# Designing a nanobody against a core-binding domain protein

The target is a core-binding (CB) domain-containing protein from Eubacteriales.

Target sequence: MTKEEVLSKLMFDVELKGLSKNTKDEYYSRVKSYQNHYNKPATELGEEDIREFLRYLTTEKKLASASVNTYNSALRFLYGVTLNIKLNLRQIPRHRKQRKFPDI

Starting nanobody, numbered sequentially along the chain: QVQLQESGGGLVQAGGSLRLSCAASGSISSNNAMGWYRQAPGKEREFVAAISDDGQARYADSVKGRFTISRDNAKNTVYLQMNSLKPEDTAVYYCAVDSNDRPASLYWGQGTQVTVSS

Co-folded model of the target and the binder:
């Protein structure tokens, strides 16, 4: 599959699931950014590439955790729903907002 | 491999109706989804309608209430009933079929022309 074929399949799945226009636009943008970062279709990428991309977004692009989590969500949908490829997602954790606990 | 045979396009007056058909053959998962896209000259291909294997349908806002998607699972055929056609519906209509394989793939027909005259 080409990068464009991956995007077309993704958009079909988003429409079929009845997801909102905002989610559709977000998933398109996030997956397009991911494939362009590596200049490869997502079918040629895997768990290690996802991990490195999320690290790049956090450390080099300095995106907030909430923004990085939107990429994580789009990529989980892409591999789980669109490509139907099982990934070990426990190796790709979601970022959590750090809670400030009371001082002990 | 999946092969798609589209039919039913043509020229129709505004307010008229057409019914498109797309028969899918080859290696297709029983849990496939089917749909229709369209592309007008100089525009990007846009979603029209999709239907899951259990019959749940989705529509683009521009066609809701005028178009109805349906399927015959025994024939692996998807239909698009297009009513109240408008000149802006003029486009090449493409059948899309999800194989639901691993990895899943989206297959496209060659397209059928629909022309709506004012």
């Amino acid at each position: 599959m080409t990068k464009e074929e991956v995007l077309s399949k993704l958009m079909f799945d988003v429409e079929l699931k009845g997801l909102s226009k905002n989610t559709k636009d977000e998933y398109y943008s996030r997956v397009k950014s991911y494939q362009n970062h590596y200049n490869k279709p997502a079918t040629e990428l895997g768990e290690e590439d996802i991990r490195e991309f999320l690290r790049y977004l956090t450390t080099e692009k300095k995106l907030a955790s909430a923004s990085v989590n939107t990429y994580n969500s789009a990529l989980r949908f892409l591999y789980g729903v669109t490509l139907n490829i099982k990934l070990n997602l426990r190796q790709i954790p979601r970022h959590r907002k750090q809670r400030k606990f009371p001082d002990i | 491999q999946v092969q798609l045979q589209e039919s039913g396009g043509g020229l129709v007056q505004a307010g008229g109706s057409l019914r498109l058909s797309c028969a899918a053959s080859g290696s297709i998962s029983s849990n496939n989804a089917m749909g229709w896209y369209r592309q007008a000259p100089g525009k990007e291909r846009e979603f029209v309608a999709a239907i899951s294997d259990d019959g749940q349908a989705r529509y683009a806002d521009s066609v809701k209430g005028r178009f109805t998607i349906s399927r015959d699972n025994a024939k692996n055929t998807v239909y698009l009933q297009m009513n109240s056609l408008k000149p802006e519906d003029t486009a090449v209509y493409y059948c899309a079929v999800d194989s639901n394989d691993r990895p899943a793939s989206l297959y496209w027909g060659q397209g059928t022309q629909v022309t709506v005259s004012s």

All structures and binding effects here are computed predictions, not measurements.

## 1. What does A33I + R102H + S105Q do?

In the nanobody's CDR1, A33 rests against the target's F12 and L16. In CDR3, R102 grazes target N84 and K86, and S105 grazes target M1 and K9. The variant comes out far behind in the prediction, with no reliable placement on the target. Isoleucine may crowd F12, but the mutations cannot be judged separately.

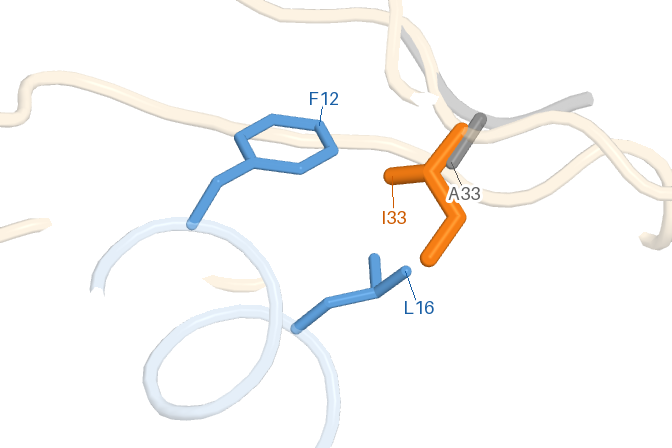
A33I, overlaid on the earlier pose beside target F12 and L16, with the old side chain gray, the new one orange and target residues blue. Each close-up shows one of several predicted models, with close polar atoms joined by dashes; the discussion ignores those that don't recur across predictions.

## 2. How does G35V + A50G + L106F fare?

All three positions meet the target's F12: G35 in CDR1 faintly, A50 in CDR2 directly, and L106 in CDR3 while also touching target K9. The result is a large predicted loss, and the binding mode becomes uncertain. Reshaping several sides of the space around F12 may spoil its fit.

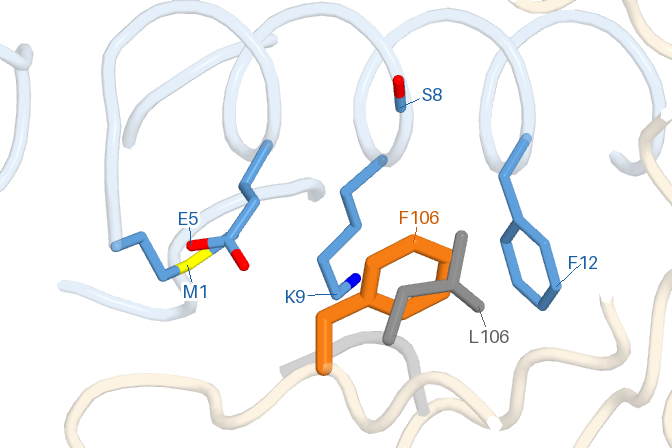
L106F near target S8, K9 and F12.

## 3. What happens with R102Y alone?

The nanobody's R102 only brushes the target's N84 and K86. Replacing it is expected to reduce affinity sharply. The tyrosine does lie against target I85, so the contacts do not explain the loss.

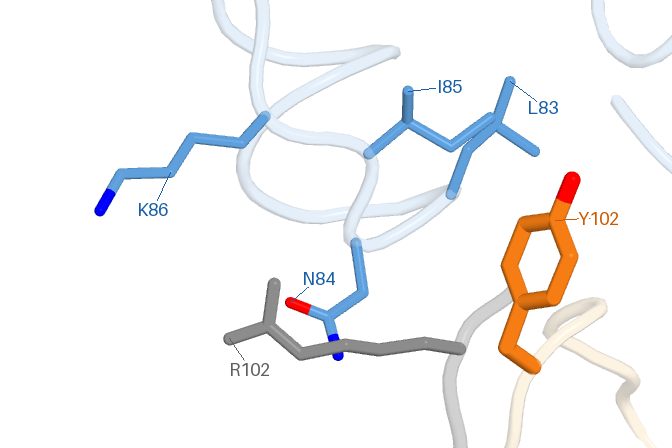
R102Y with target L83, N84, I85 and K86.

## 4. What is the effect of R58D + D98N + P103L?

R58 in CDR2 hydrogen-bonds to the backbone of the target's L16 and lies against L16 and G18. In CDR3, D98 forms a salt bridge with target K9, touches F12 and sits near the like-charged D13, while P103 skims target L83.

The combination is predicted to be very damaging and yields no dependable complex. An aspartate at 58 could repel target E15, or losing the proline could loosen the loop.

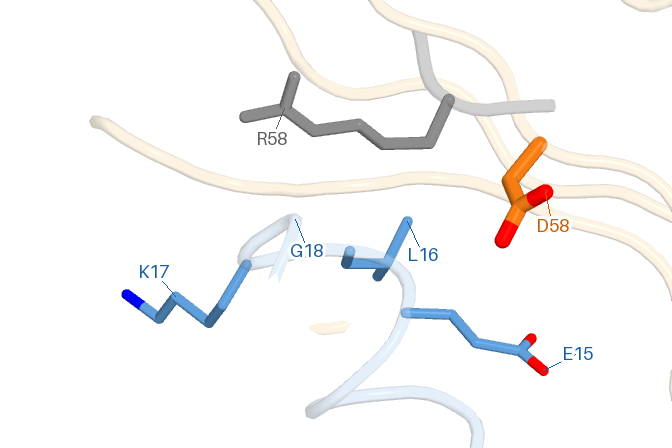
R58D beside target E15, L16, K17 and G18.

## 5. What does S105R change?

The nanobody's S105 makes only glancing contact with the target's M1 and K9. Arginine comes out ahead in the prediction, and this design becomes the template, the best so far on which further mutations are made.

R105 lies along target M1 and forms a salt bridge with E5. Its length and positive charge probably let it use an acidic residue beyond serine's reach. Elsewhere, the nanobody's P103 gains contact with target T43, and D98 loses contact with target F12.

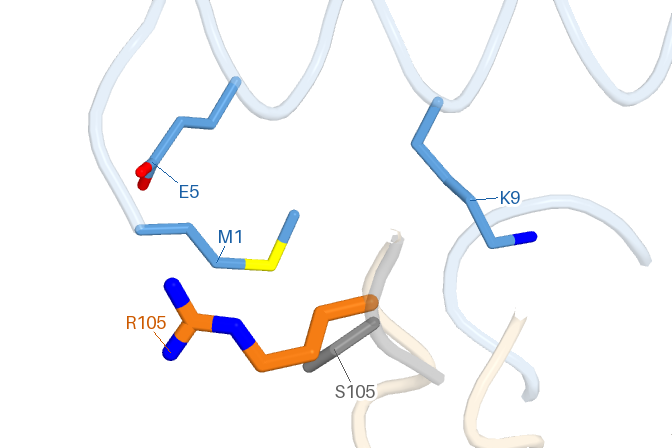
S105R with target M1, E5 and K9.

## 6. Does L106I matter?

The template's L106 sits against the target's K9 and F12. Although isoleucine is an isomer of leucine, the swap brings a large predicted loss and leaves the pose unresolved. Isoleucine branches closer to the backbone, which suggests that shape matters here as well as hydrophobicity.

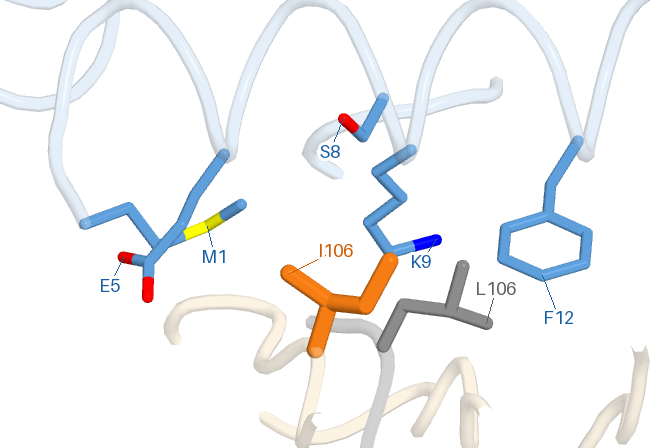
L106I near target S8, K9 and F12.

## 7. What about G35R?

The nanobody's G35 has no side chain and only just reaches the target's F12. Arginine is predicted to be severely damaging, and no convincing complex forms. A long, charged side chain probably intrudes on the room the F12 ring needs.

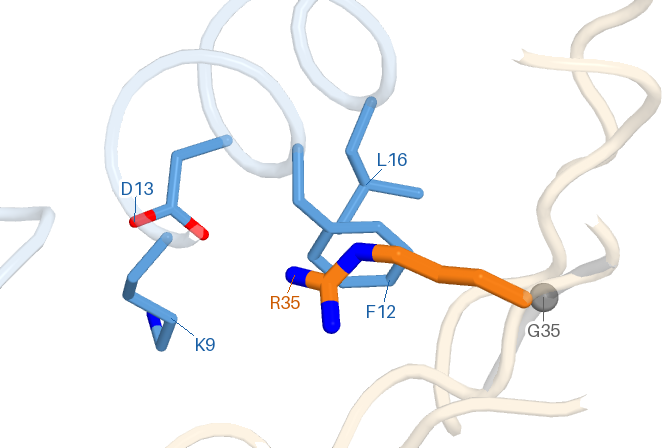
G35R, overlaid on the earlier pose, with target K9, F12, D13 and L16.

## 8. How does R105F compare?

The template's R105 touches the target's M1 and pairs with E5. Phenylalanine falls far behind in the prediction, without a trustworthy pose. It cannot form the salt bridge, but neither could the original serine, so a rigid, nonpolar ring may also be a poor match for this charged patch.

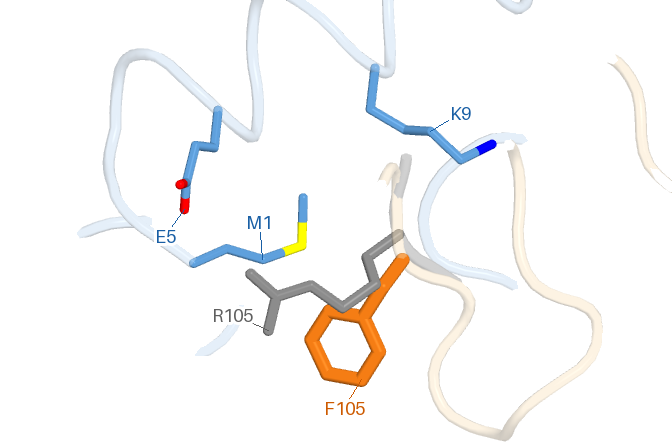
R105F with target M1, E5 and K9.

## 9. What does L106H do?

This mutation puts a polar ring where the nanobody's leucine meets the target's K9 and F12. It is expected to reduce affinity greatly, and the placement is again uncertain. As with isoleucine, the likely trouble is a poor fit against F12, here compounded by polarity.

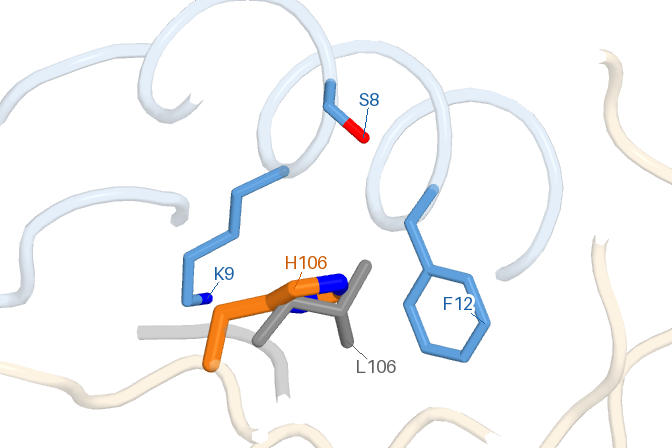
L106H beside target S8, K9 and F12.

## 10. What follows from R58G?

The nanobody's R58 bonds to the backbone of the target's L16 and covers L16 and G18. Removing the side chain is predicted to be tolerated, with about the same result as the template, which is kept.

Glycine only grazes target E15 and L16. In the framework, Y37 gains a hydrogen bond to the backbone of target S8 and F47 meets target F12, while CDR3 loses some contacts. These shifts may offset one another, and the arginine appears dispensable.

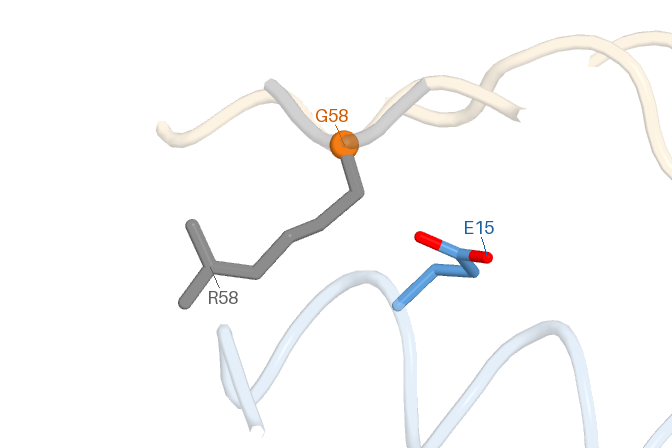
R58G near target E15, with the old binder overlaid on the new pose.

## 11. How does A50Y fare?

The nanobody's A50 sets its methyl group against the target's F12. Tyrosine gives a large predicted loss, with no clear binding mode. There is probably too little space for a second aromatic ring so close to F12.

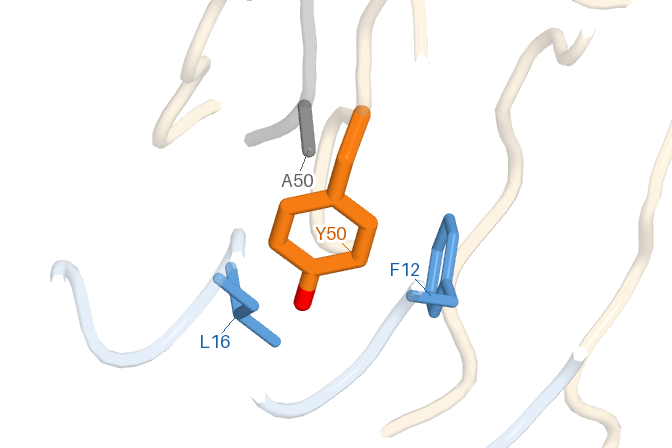
A50Y with target F12 and L16.

## 12. What happens with I51L + R102L + R105S?

I51 in CDR2 brushes the target's L16, R102 now lies against target N84, and R105 contacts target M1 and E5. This variant lands far behind in the prediction and cannot be placed reliably. It undoes the gain of step 5 and replaces R102, which proved sensitive in step 3. Both may contribute, though no mutation is isolated here.

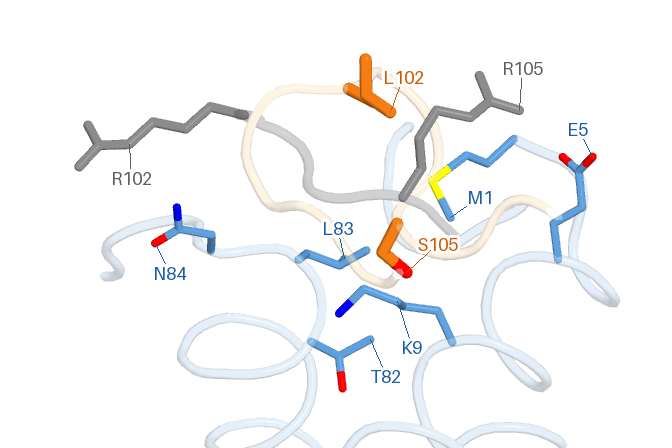
R105S and R102L, overlaid on the earlier pose, with target M1, E5, K9, L83 and N84.

## 13. What is the effect of R58N + D98S + S99T?

R58 holds the backbone of the target's L16. D98 pairs with target K9 but lies close to the negative D13, and S99 in CDR3 has no steady target contact. Together the mutations are predicted to be advantageous, and all three enter the template.

S98 hydrogen-bonds to both target K9 and D13 and touches F12, while N58 and T99 make only light contact. The nanobody's A50 gains target L16, A96 gains F12, and N100 bonds to K9. Some contacts go, including the salt bridge from R105 to target E5.

A neutral hydroxyl can plausibly serve both K9 and D13, whereas aspartate attracts one and repels the other. Still, the credit belongs to the set.

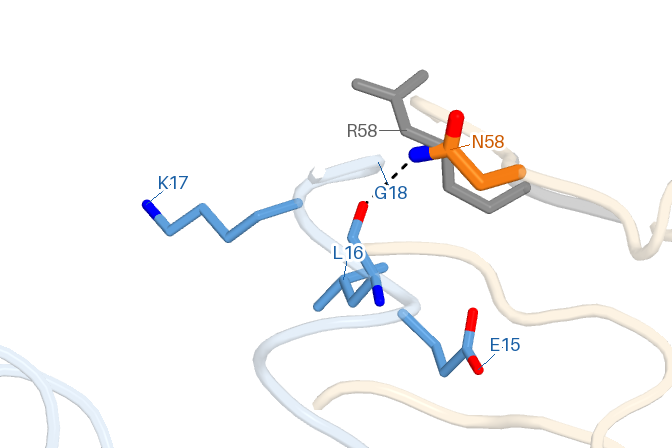
R58N beside target E15, L16, K17 and G18.

## 14. What does N100Y change?

N100 in CDR3 hydrogen-bonds to the target's K9 and lies against target N84, to which its backbone also bonds. Tyrosine is expected to enhance affinity and is carried into the template.

Y100 keeps the contacts with N84 and trades the K9 bond for one to target D13, which it also leans on. The likely benefit is a broad ring that covers both residues, tipped with a hydroxyl suited to a carboxylate.

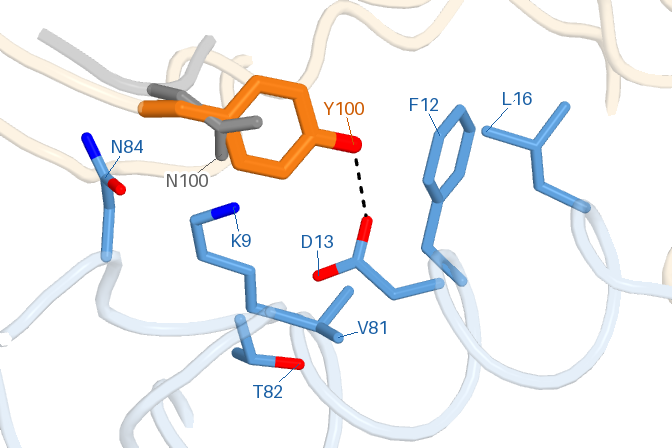
N100Y among target K9, F12, D13 and N84.

## 15. How does I51P + N58G + R105I compare?

In the current template, I51 grazes the target's L16, and N58 touches L16 and bonds to the backbone of target E15. R105 now only brushes target M1 and K9. The outcome is a large predicted loss.

The pose shifts, and the new residues make only faint contacts. The nanobody's A33 and A50 leave target F12, while A33 meets L16 and Y37 meets E15. Proline may distort the CDR2 strand, especially since glycine at 58 was tolerated in an earlier template, but this is not tested separately.

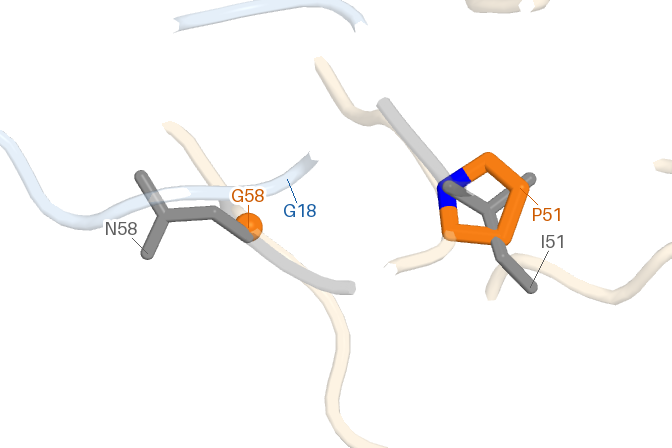
N58G and I51P near target G18, with the old binder overlaid on the new pose.

## 16. What about Y100G?

The nanobody's Y100 touches and hydrogen-bonds to both D13 and N84 of the target. Glycine comes out behind in the prediction. Only the backbone bond to N84 survives, which supports the idea that the tyrosine side chain itself contributes.

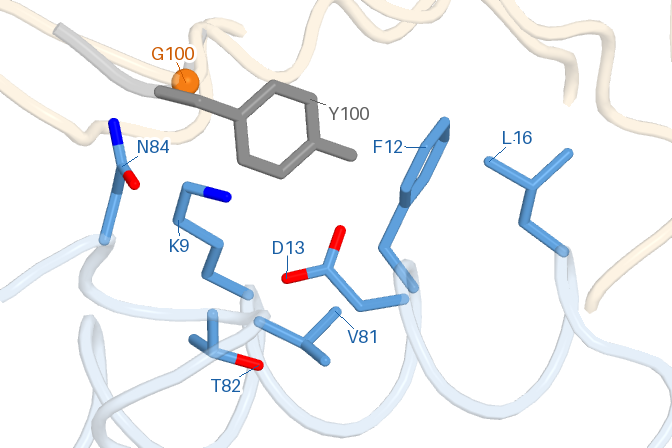
Y100G among target K9, F12, D13 and N84.

## 17. What does L106P do?

The template's L106 now rests on the target's S8, K9 and F12. Proline is predicted to be highly damaging, and no credible pose emerges. It shortens the side chain and constrains the backbone, either of which could disturb a fit that seems specific to leucine.

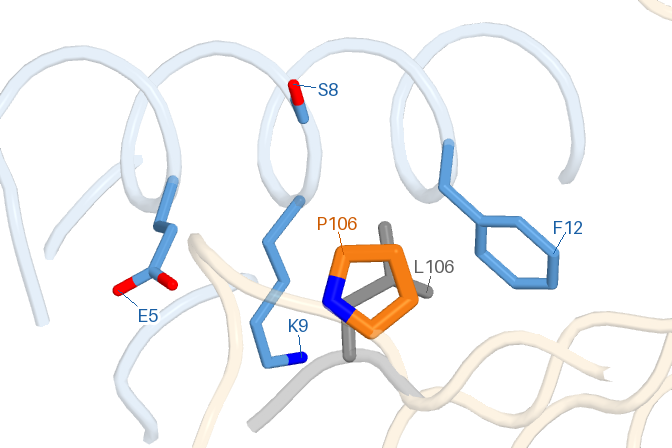
L106P, overlaid on the earlier pose, with target E5, S8, K9 and F12.

## 18. Does S98N matter?

The nanobody's S98 hydrogen-bonds to the target's K9 and D13 and touches F12. Asparagine leaves the prediction essentially level, so serine stays.

N98 keeps these interactions and also lies against K9, while the nanobody's S52 and A104 lose contact with target L16 and L83, respectively. Either neutral, polar side chain seems able to bridge the opposite charges.

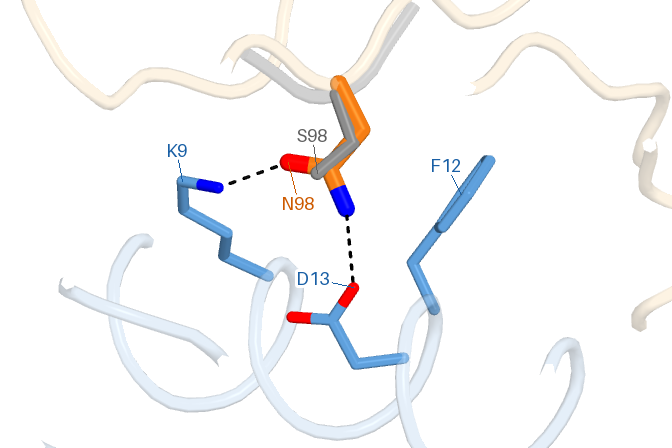
S98N with target K9, F12 and D13.

## 19. What follows from S52G?

S52 in CDR2 sits against the target's L16. Glycine is predicted to be tolerated, with no clear gain, and the template is unchanged.

G52 hardly reaches target L16, but the nanobody's A33 now contacts it, and N58 moves its hydrogen bond from the backbone of target E15 to that of L16. These neighbours may make up for the missing side chain.

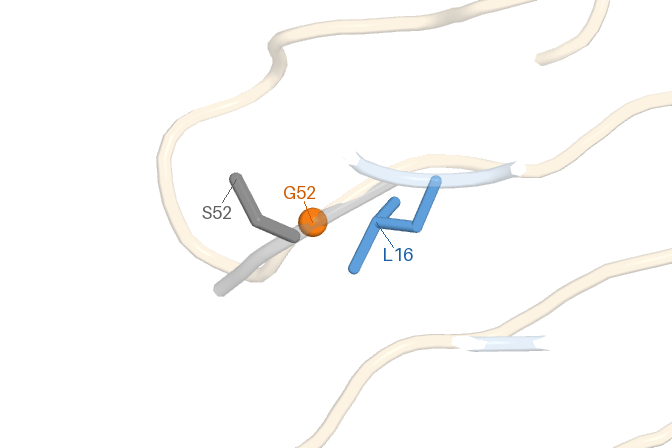
S52G beside target L16.

## What does this target want from a binder?

The best design is the template from step 14, carrying R58N + D98S + S99T + N100Y + S105R. It comes out far ahead of the start in the prediction, with a confidently modelled interface.

Final nanobody: QVQLQESGGGLVQAGGSLRLSCAASGSISSNNAMGWYRQAPGKEREFVAAISDDGQANYADSVKGRFTISRDNAKNTVYLQMNSLKPEDTAVYYCAVSTYDRPARLYWGQGTQVTVSS

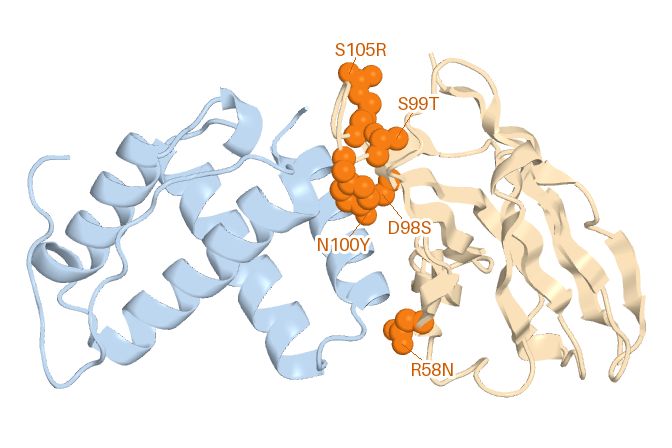
The final complex, with the target pale blue, the binder pale orange and side chains that differ from the start as orange spheres.

The predictions favor a close fit around the target's helical F12, which the nanobody surrounds with A33, Y37, A50, A96, S98 and L106. Positions 35 and 50 seem to need small residues, and 106 favors leucine over every alternative tried. Alongside, the nanobody's A50, S52 and N58 cover target L16, F47 meets E15, and A104 meets L83. Positions 52 and 58 each tolerated glycine as a single mutation.

At the target's K9 and D13, the predictions favor neutral hydrogen-bonding groups: serine or asparagine at nanobody position 98, and tyrosine at 100, reaching from target D13 to N84. Arginine is favored at 105, although its salt bridge does not persist, and is worth keeping at 102 for reasons the contacts leave unclear.

The changes to avoid, on these predictions, are added bulk at 35 or 50, replacing L106, an aromatic ring at 102 or 105, and stripping the side chain from 100.